The starting design is a nanobody that rests mainly its CDR2 against the RING-type domain of a protein from Acidobacteriota. What is described here as a structure or an effect on binding is a computational prediction, not a measurement.

Target: MRNTRTTRRPLLREREKQRQRTQLTGPRIRCPLCEWRPSAEDLWGCLCGHAWHTFDTGGICPSCLHQWKVTQCHSCNGWPAHSDWYEY

Starting binder: QVQLVESGGGLVQAGGSLRLSCTASGRTLSNYAVAWFRQAPGKERDRVSAIMVALGITWYHDSVKGRFTISRDNAKNTVYLQMNSLKPEDTAVYYCAAWGLPRSPRSAIYDYWGQGTQVTVSS

Backbone model:
Amino acid sequence: MRNTRTTRRPLLREREKQRQRTQLTGPRIRCPLCEWRPSAEDLWGCLCGHAWHTFDTGGICPSCLHQWKVTQCHSCNGWPAHSDWYEY
Amino acid sequence: QVQLVESGGGLVQAGGSLRLSCTASGRTLSNYAVAWFRQAPGKERDRVSAIMVALGITWYHDSVKGRFTISRDNAKNTVYLQMNSLKPEDTAVYYCAAWGLPRSPRSAIYDYWGQGTQVTVSS
Repeated sequence: MRNTRTTRRPLLREREKQRQRTQLTGPRIRCPLCEWRPSAEDLWGCLCGHAWHTFDTGGICPSCLHQWKVTQCHSCNGWPAHSDWYEY
Repeated sequence: QVQLVESGGGLVQAGGSLRLSCTASGRTLSNYAVAWFRQAPGKERDRVSAIMVALGITWYHDSVKGRFTISRDNAKNTVYLQMNSLKPEDTAVYYCAAWGLPRSPRSAIYDYWGQGTQVTVSS
């Protein structure tokens, strides 16, 4: 399967990352600073007050549609870039 | 271990301005999100505005956009709410609240709350 790759367009890549998170072979998600791995039950809060599992939406709050470009690690309390959480 | 104290409330005519302050003691707010809430008599508490202190990212409820501005002064460990073009419907007790850690269970999205400051806007 090494030769079956998706296209490398940046915008489609963002949406493909979201779909692949529900697959058994999706990217490994972990804090890039400390390697903490979220569970499916972990929630993040938006400033608008909505709480959700941010990796379900690629960092977009489903209530106010704000694109969160940083994501707080629940273990080390850092704010690394959301895109750095995805290890391929 | 964080205490929040609001100040700057008062009585003001419609169209006027007030600046609220939320000053923290015990710990720096730099690792926290801070929000302003308001509660009018007989109403539920509403979220008005919020700031992620470290990065300066802000949010405003639609009813206050363009009139209210949230800001911070890290040297004073203070978050401000500048309220312009005030209306009688802005009358409420205003509270600041802070949270800065991984989401706490359930009712503790905001780990710390202030005592509140009254804002009264007369017509």

Numbering is sequential along each chain, with no antibody scheme. The binder's Ala50, Met52, Ile57 and Trp59 surround target Leu47, and Met52 also reaches target Trp68 and Trp79. Framework Arg47 hydrogen-bonds to the backbone of target Cys48, while CDR3 contributes Pro102 against target His74. Each round mutates the best binder so far, called the template.

Consider first Ile57→Tyr/Leu101→Asp. Ile57 lies against target Leu47 and Trp68, and Leu101 grazes target Gln72 and Asn77. The pair is predicted to leave binding about the same. The pose shifts: Tyr57 keeps only Trp68, Asp101 has no steady partner, and binder Arg103 meets target His74, perhaps compensating. The template stays.

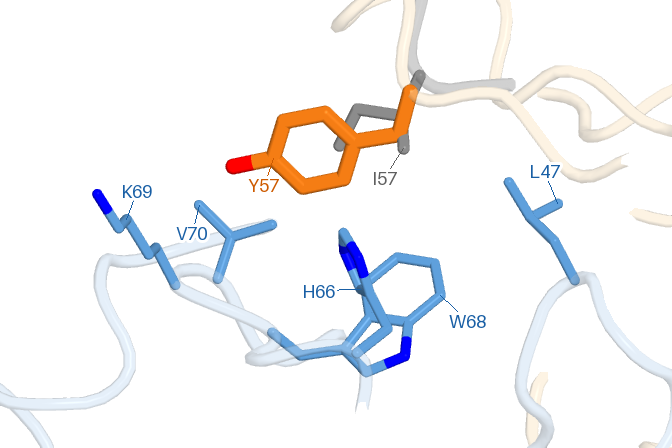
Ile57→Tyr near target Leu47 and Trp68, with the old side chain gray, the new one orange and target residues blue. Here and below, any dashes link polar atoms that lie close in one sampled model; the text goes by what most predictions agree on, which may be fewer bonds.

Round 2 tries Met52→Ile/Leu101→Tyr, at the residue spanning target Leu47, Trp68 and Trp79 and at the same lightly engaged leucine. Carrying these, the binder is essentially unchanged in predicted binding. Ile52 keeps methionine's partners, suggesting that another aliphatic side chain can serve. Tyr101 gains target Trp79, but binder Leu55 loses target Val70. Neither mutation is kept.

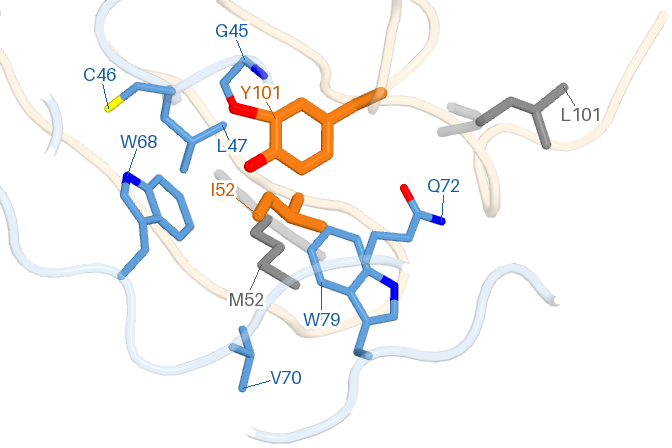
Met52→Ile/Leu101→Tyr with target Leu47, Trp68 and Trp79.

In round 3, Asn31→Leu/Met52→Pro/Trp99→Phe/Asp111→Tyr replaces that methionine and three residues without steady target contacts. The set likely disfavors complex formation strongly. No reliable pose emerges, and the template stands. Proline lacks methionine's reach and a backbone NH, so it may disturb CDR2, although its effect is not isolated.

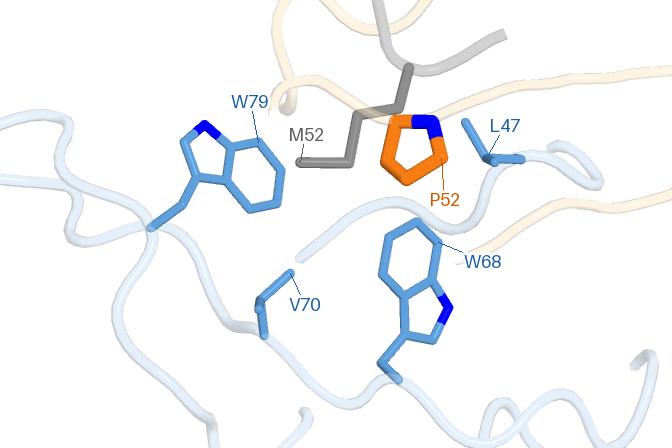
Met52→Pro with target Leu47, Trp68 and Trp79.

Round 4 is Ala33→Val/Leu55→Val/Pro102→Met. Ala33 brushes target Leu47, Leu55 contacts target Val70, and Pro102 contacts target His74. The predicted effect is strongly affinity-reducing, and the set is dropped. The binder cannot be placed with confidence, so no contacts explain the result.

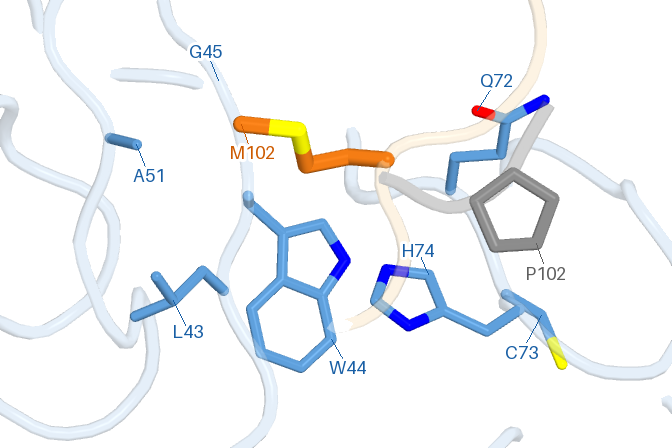
Pro102→Met near target Trp44, Gln72 and His74.

Round 5 introduces Ala50→Leu/Ile57→Ala/Pro102→Thr/Arg103→Met. The first two positions flank target Leu47 and the others adjoin target His74, Arg103 only lightly. The binding outlook is likely very negative. With the pose uncertain, one can only infer that enlarging residue 50 while trimming residue 57 may spoil the fit around Leu47. The template is retained.

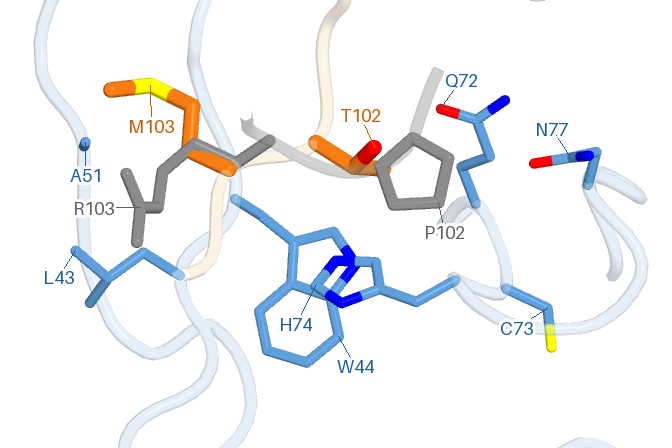
Pro102→Thr/Arg103→Met near target Leu43 and His74.

Now consider Ala50→Trp/Ile57→Val/Pro102→Gln/Arg103→Phe, at those same positions beside target Leu47 and His74. In round 6, binding is predicted to worsen greatly. Again no dependable pose is found, and nothing is kept. Tryptophan may be too large for the space alanine occupies.

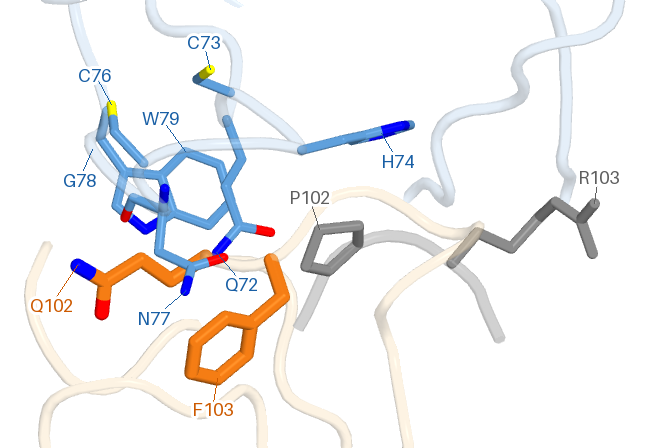
Pro102→Gln/Arg103→Phe overlaid on the template's pose, near target Gln72, His74 and Asn77.

Round 7 combines Met52→Leu/Pro102→Leu/Pro105→Ser/Ile109→Arg. Met52 sits in the target's hydrophobic patch and Pro102 against target His74, while the other two have no steady partners. The resulting binder is improved in predicted binding and becomes the template. Leu52 holds target Leu47 and Trp79, Leu102 meets target Gln72 and Asn77, and Ser105 skims target Leu43. Arg109 stays unengaged, and binder Leu55 leaves target Val70. Removing two prolines may let CDR3 settle more closely, but the four mutations share the credit.

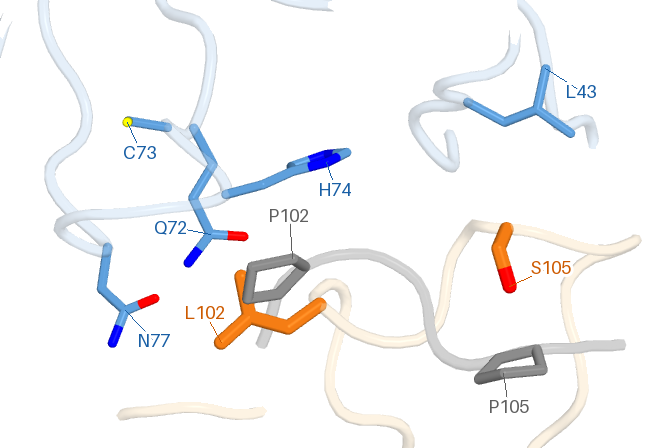
Pro102→Leu/Pro105→Ser near target Leu43, Gln72 and Asn77.

Round 8 tests Ala33→Leu/Leu101→Met/Ser107→Gly. Ala33 lightly touches target Leu47, Leu101 now leans on target Trp79, and Ser107 grazes target Ala51. The combination likely disfavors complex formation severely and is discarded. Its placement is unresolved. As in round 4, a larger residue 33 may crowd the interface.

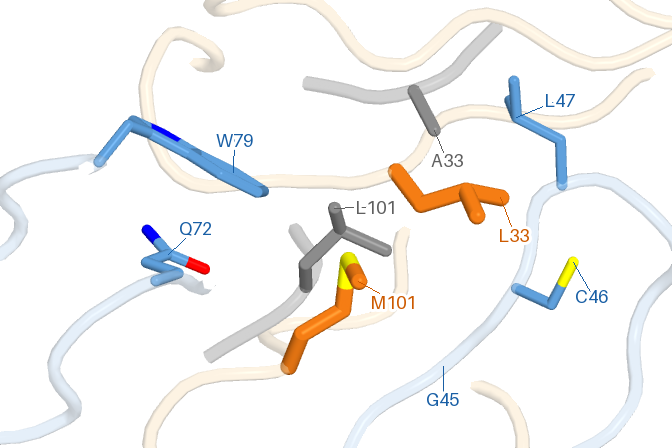
Leu101→Met/Ala33→Leu with target Leu47 and Trp79.

Round 9 makes Ala54→Ile/Gly100→Thr, at two positions lacking steady target contacts. The predicted effect is strongly affinity-enhancing, and both mutations enter the template. Ile54 only brushes target Trp79, and Thr100 has no steady partner. Neighboring binder Leu101, however, gains a backbone-to-backbone hydrogen bond with target Gly45 and nestles against target Leu47 and Trp68. Replacing a flexible glycine may steady CDR3 for pairing with the target's strand, though neither mutation is tested alone.

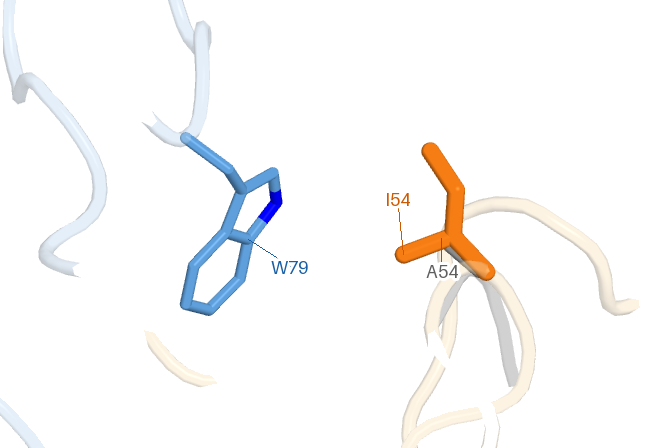
Ala54→Ile beside target Trp79.

Round 10 brings Leu52→Gln/Leu102→His/Arg106→Ile. Leu52 contacts target Leu47 and Trp79, and Leu102 contacts target Gln72 and His74. Arg106 lies along target Leu43 and hydrogen-bonds to the backbone of target Ala51. The outlook for binding is likely very negative, so the template stays. Gln52 loses Leu47, His102 loses Gln72, and Ile106 loses the hydrogen bond. Binder Arg103 also lets go of target Gly49 and Ala51. A polar amide probably suits the hydrophobic patch poorly, and isoleucine's side chain cannot donate a hydrogen bond.

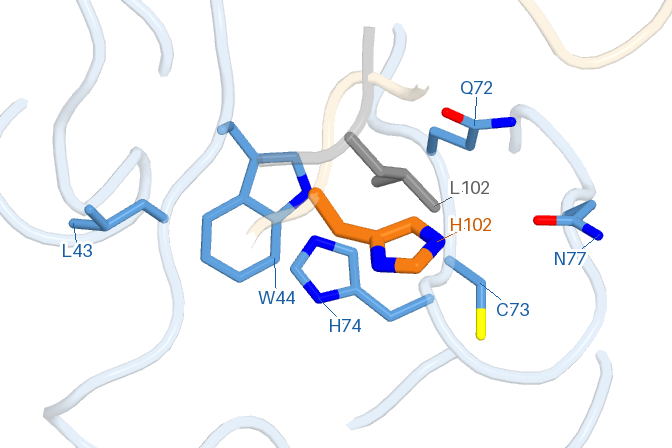
Leu102→His near target Gln72 and His74.

For round 11, consider Leu52→Met/Leu101→Phe/Arg106→Ser. Leu52 and Arg106 begin with the contacts just described, and Leu101 is bonded to target Gly45. Binding is expected to worsen sharply. Met52 adds target Trp68, but Phe101 loses the Gly45 bond and Ser106 the bond to target Ala51. Binder Arg103 also loses its backbone pairing with target Leu43, and Leu102 leaves target His74. Loosening CDR3 seems the likeliest cause, and the set is dropped.

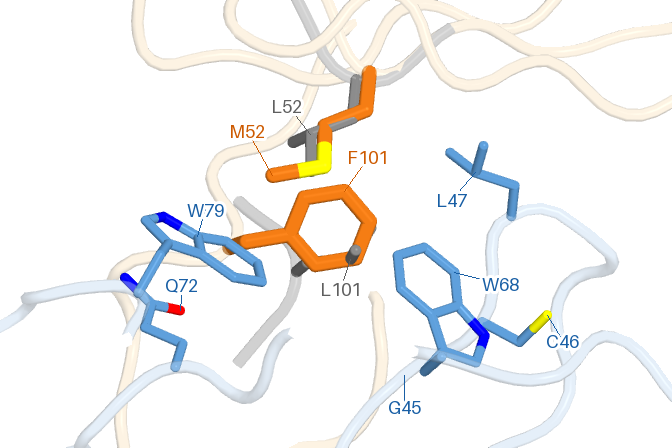
Leu101→Phe/Leu52→Met with target Gly45, Leu47, Trp68 and Trp79.

Round 12 applies Ala50→Phe/Ile51→Leu/Leu55→Ile/Ser105→Gly. Ala50 and, faintly, Ile51 touch target Leu47; Leu55 rests on target Trp79; Ser105 skims target Leu43 and Ala51. With these mutations, the binder is greatly impaired in predicted binding, and the template holds. No trustworthy pose results, once more consistent with crowding at position 50.

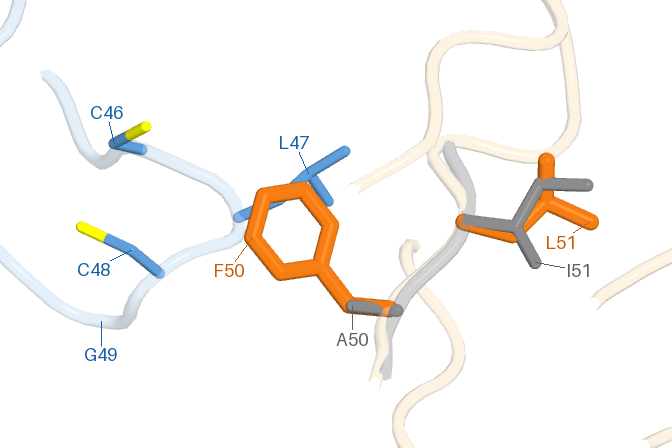
Ala50→Phe/Ile51→Leu overlaid on the template's pose, near target Leu47 and Cys48.

Round 13 pairs Leu55→Tyr/Arg103→Met. Leu55 contacts target Trp79. Arg103 pairs its backbone with target Leu43, runs along target Trp44, Gly45 and Ala51, and hydrogen-bonds to the backbone of target Gly49. The pair likely disfavors complex formation and is not kept. Tyr55 adds target Val70, but Met103 retains only Leu43 and Ala51. Binder Leu101 loses target Leu47, and Arg106 loses its hydrogen bond. In this template, arginine's long, polar side chain may help brace CDR3.

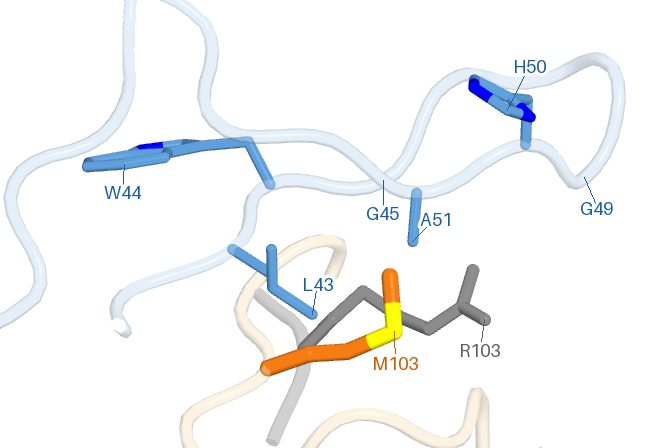
Arg103→Met with target Leu43, Gly49 and Ala51.

In round 14, Ile57→Leu/Trp59→Asp/Arg103→His changes that arginine and two neighbors of target Leu47, of which Trp59 also covers target Cys48 and Cys64. The predicted effect is affinity-reducing, leaving the template in place. Leu57 adds target His66 and Trp68, but Asp59 loses both cysteines, His103 loses the bond to target Gly49, and binder Leu52 and Leu101 slip off Leu47. A small charged residue is probably a poor substitute for tryptophan's broad ring.

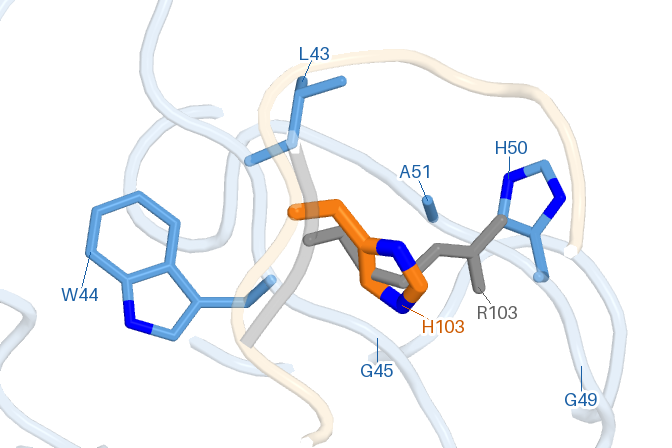
Arg103→His with target Leu43, Gly49 and Ala51.

Round 15 is Ala50→Met/Thr58→Met/Trp59→Phe/Leu101→Tyr. All four positions touch target Leu47, Thr58 only marginally, and Leu101 also pairs with target Gly45. The binding outlook is likely very negative, with no well-defined pose, and the set is discarded. Tyr101 is tolerated in round 2, so the other mutations or the closer fit of CDR3 may be responsible.

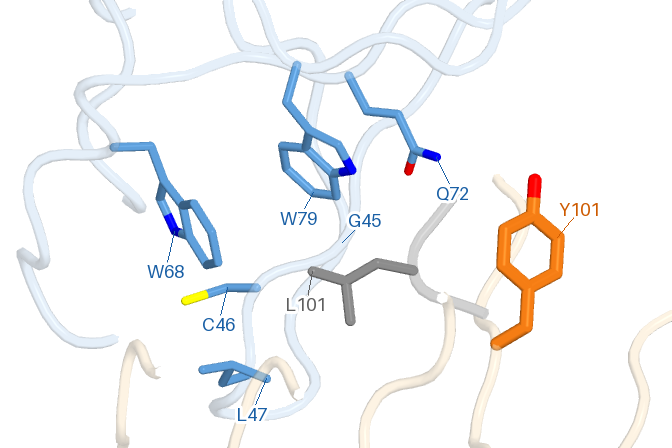
Leu101→Tyr overlaid on the template's pose, near target Gly45, Leu47 and Trp68.

Consider next Thr58→Asp/Ser104→Ile, whose original residues just graze target Leu47 and Leu43, respectively. Round 16 is predicted to worsen binding. Asp58 remains peripheral, while Ile104 presses against target Gly45 and Ala51. Binder Leu101 loses its Gly45 hydrogen bond and its contacts with target Leu47 and Trp68, so the new packing may displace a more useful interaction. The template stays.

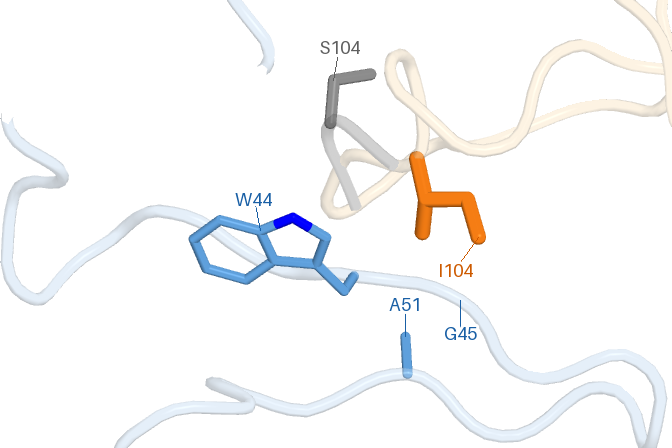
Ser104→Ile with target Trp44, Gly45 and Ala51.

Round 17 tries Ser30→Asn/Ser104→Thr/Asp111→Tyr. Of the original residues, only Ser104 reaches the target, lightly at Leu43. Carrying these, the binder is improved in predicted binding and becomes the template. Asn30 and Tyr111 make no steady contacts, and Thr104 brushes target Glu41, Asp42 and Leu43. Elsewhere, binder Arg47, Ser105 and Arg109 gain hydrogen bonds to the backbones of target Leu47, Glu41 and Gly49, respectively. Binder Arg103 gives up Gly49, and Leu101 leaves target Leu47 and Trp68. The new bonds plausibly outweigh these losses, though no single mutation can be credited.

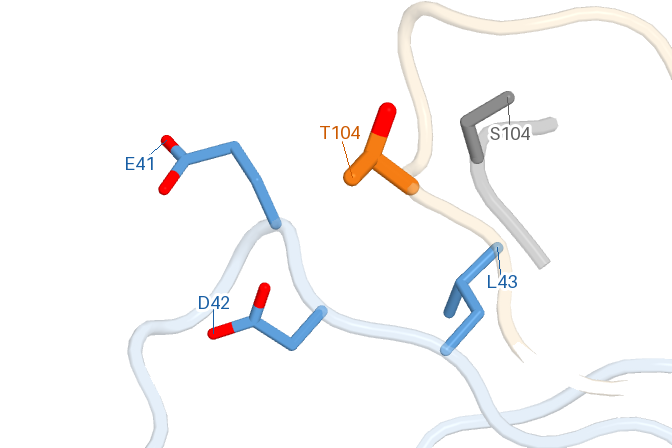
Ser104→Thr beside target Glu41, Asp42 and Leu43.

Round 18 makes Ile54→Leu/Arg103→Ser/Arg106→Ser/Arg109→Lys. Ile54 contacts target Trp79, Arg103 bonds through its backbone to target Leu43 and His74, Arg106 grazes target Glu41, and Arg109 bonds to target Gly49. The set likely leaves complex formation about the same and is not adopted. Leu54 loosens, Ser106 disengages and the His74 bond disappears, but Ser103 preserves the Leu43 pairing and Lys109 the Gly49 bond. Arginine seems dispensable at 103 and 106 now that residue 109 holds Gly49.

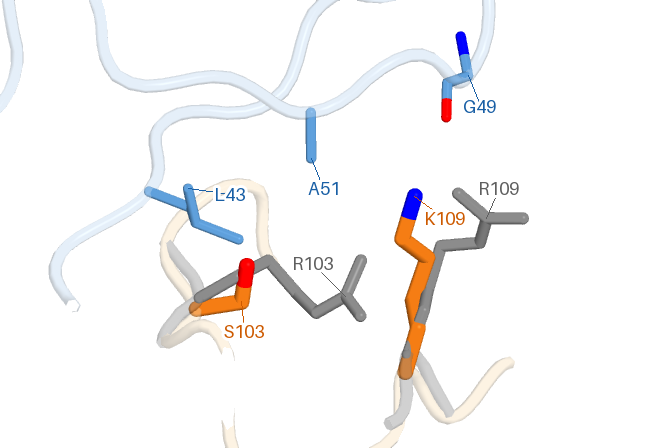
Arg103→Ser/Arg109→Lys with target Leu43, Gly49 and Ala51.

The best design is thus the round 17 template, which accumulates the mutations of rounds 7, 9 and 17. It is predicted to bind far better than the start, with a confidently modelled interface.

Final binder: QVQLVESGGGLVQAGGSLRLSCTASGRTLNNYAVAWFRQAPGKERDRVSAILVILGITWYHDSVKGRFTISRDNAKNTVYLQMNSLKPEDTAVYYCAAWTLLRTSRSARYYYWGQGTQVTVSS

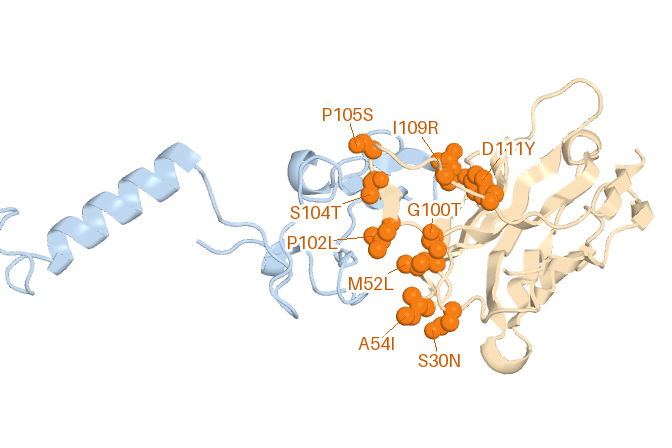
The whole final complex, with the target pale blue, the binder pale orange and side chains that differ from the start as orange spheres.

The predictions favor a binder that covers the target's hydrophobic patch and hydrogen-bonds to the adjoining backbone. Around target Leu47, Cys48, Trp68 and Trp79, they favor a small Ala50, aliphatic residues at binder positions 52, 54, 55 and 57, and the broad ring of Trp59. In CDR3, they favor Leu102 against target Trp44, Gln72 and His74, with the backbones of Leu101, residue 103 and Ser105 paired to target Gly45, Leu43 and Glu41. Threonines at 100 and 104 accompany this arrangement. Binder Arg47 and an arginine or lysine at 109 supply long hydrogen-bond donors for the backbone from target Leu47 to Gly49.

Because every round changes several residues, the cautions are inferences. The predictions argue against enlarging binder Ala33 or Ala50, placing proline or glutamine at 52, putting aspartate at 59, and adding bulk at 101 or 104 that disturbs the backbone pairing once it has formed.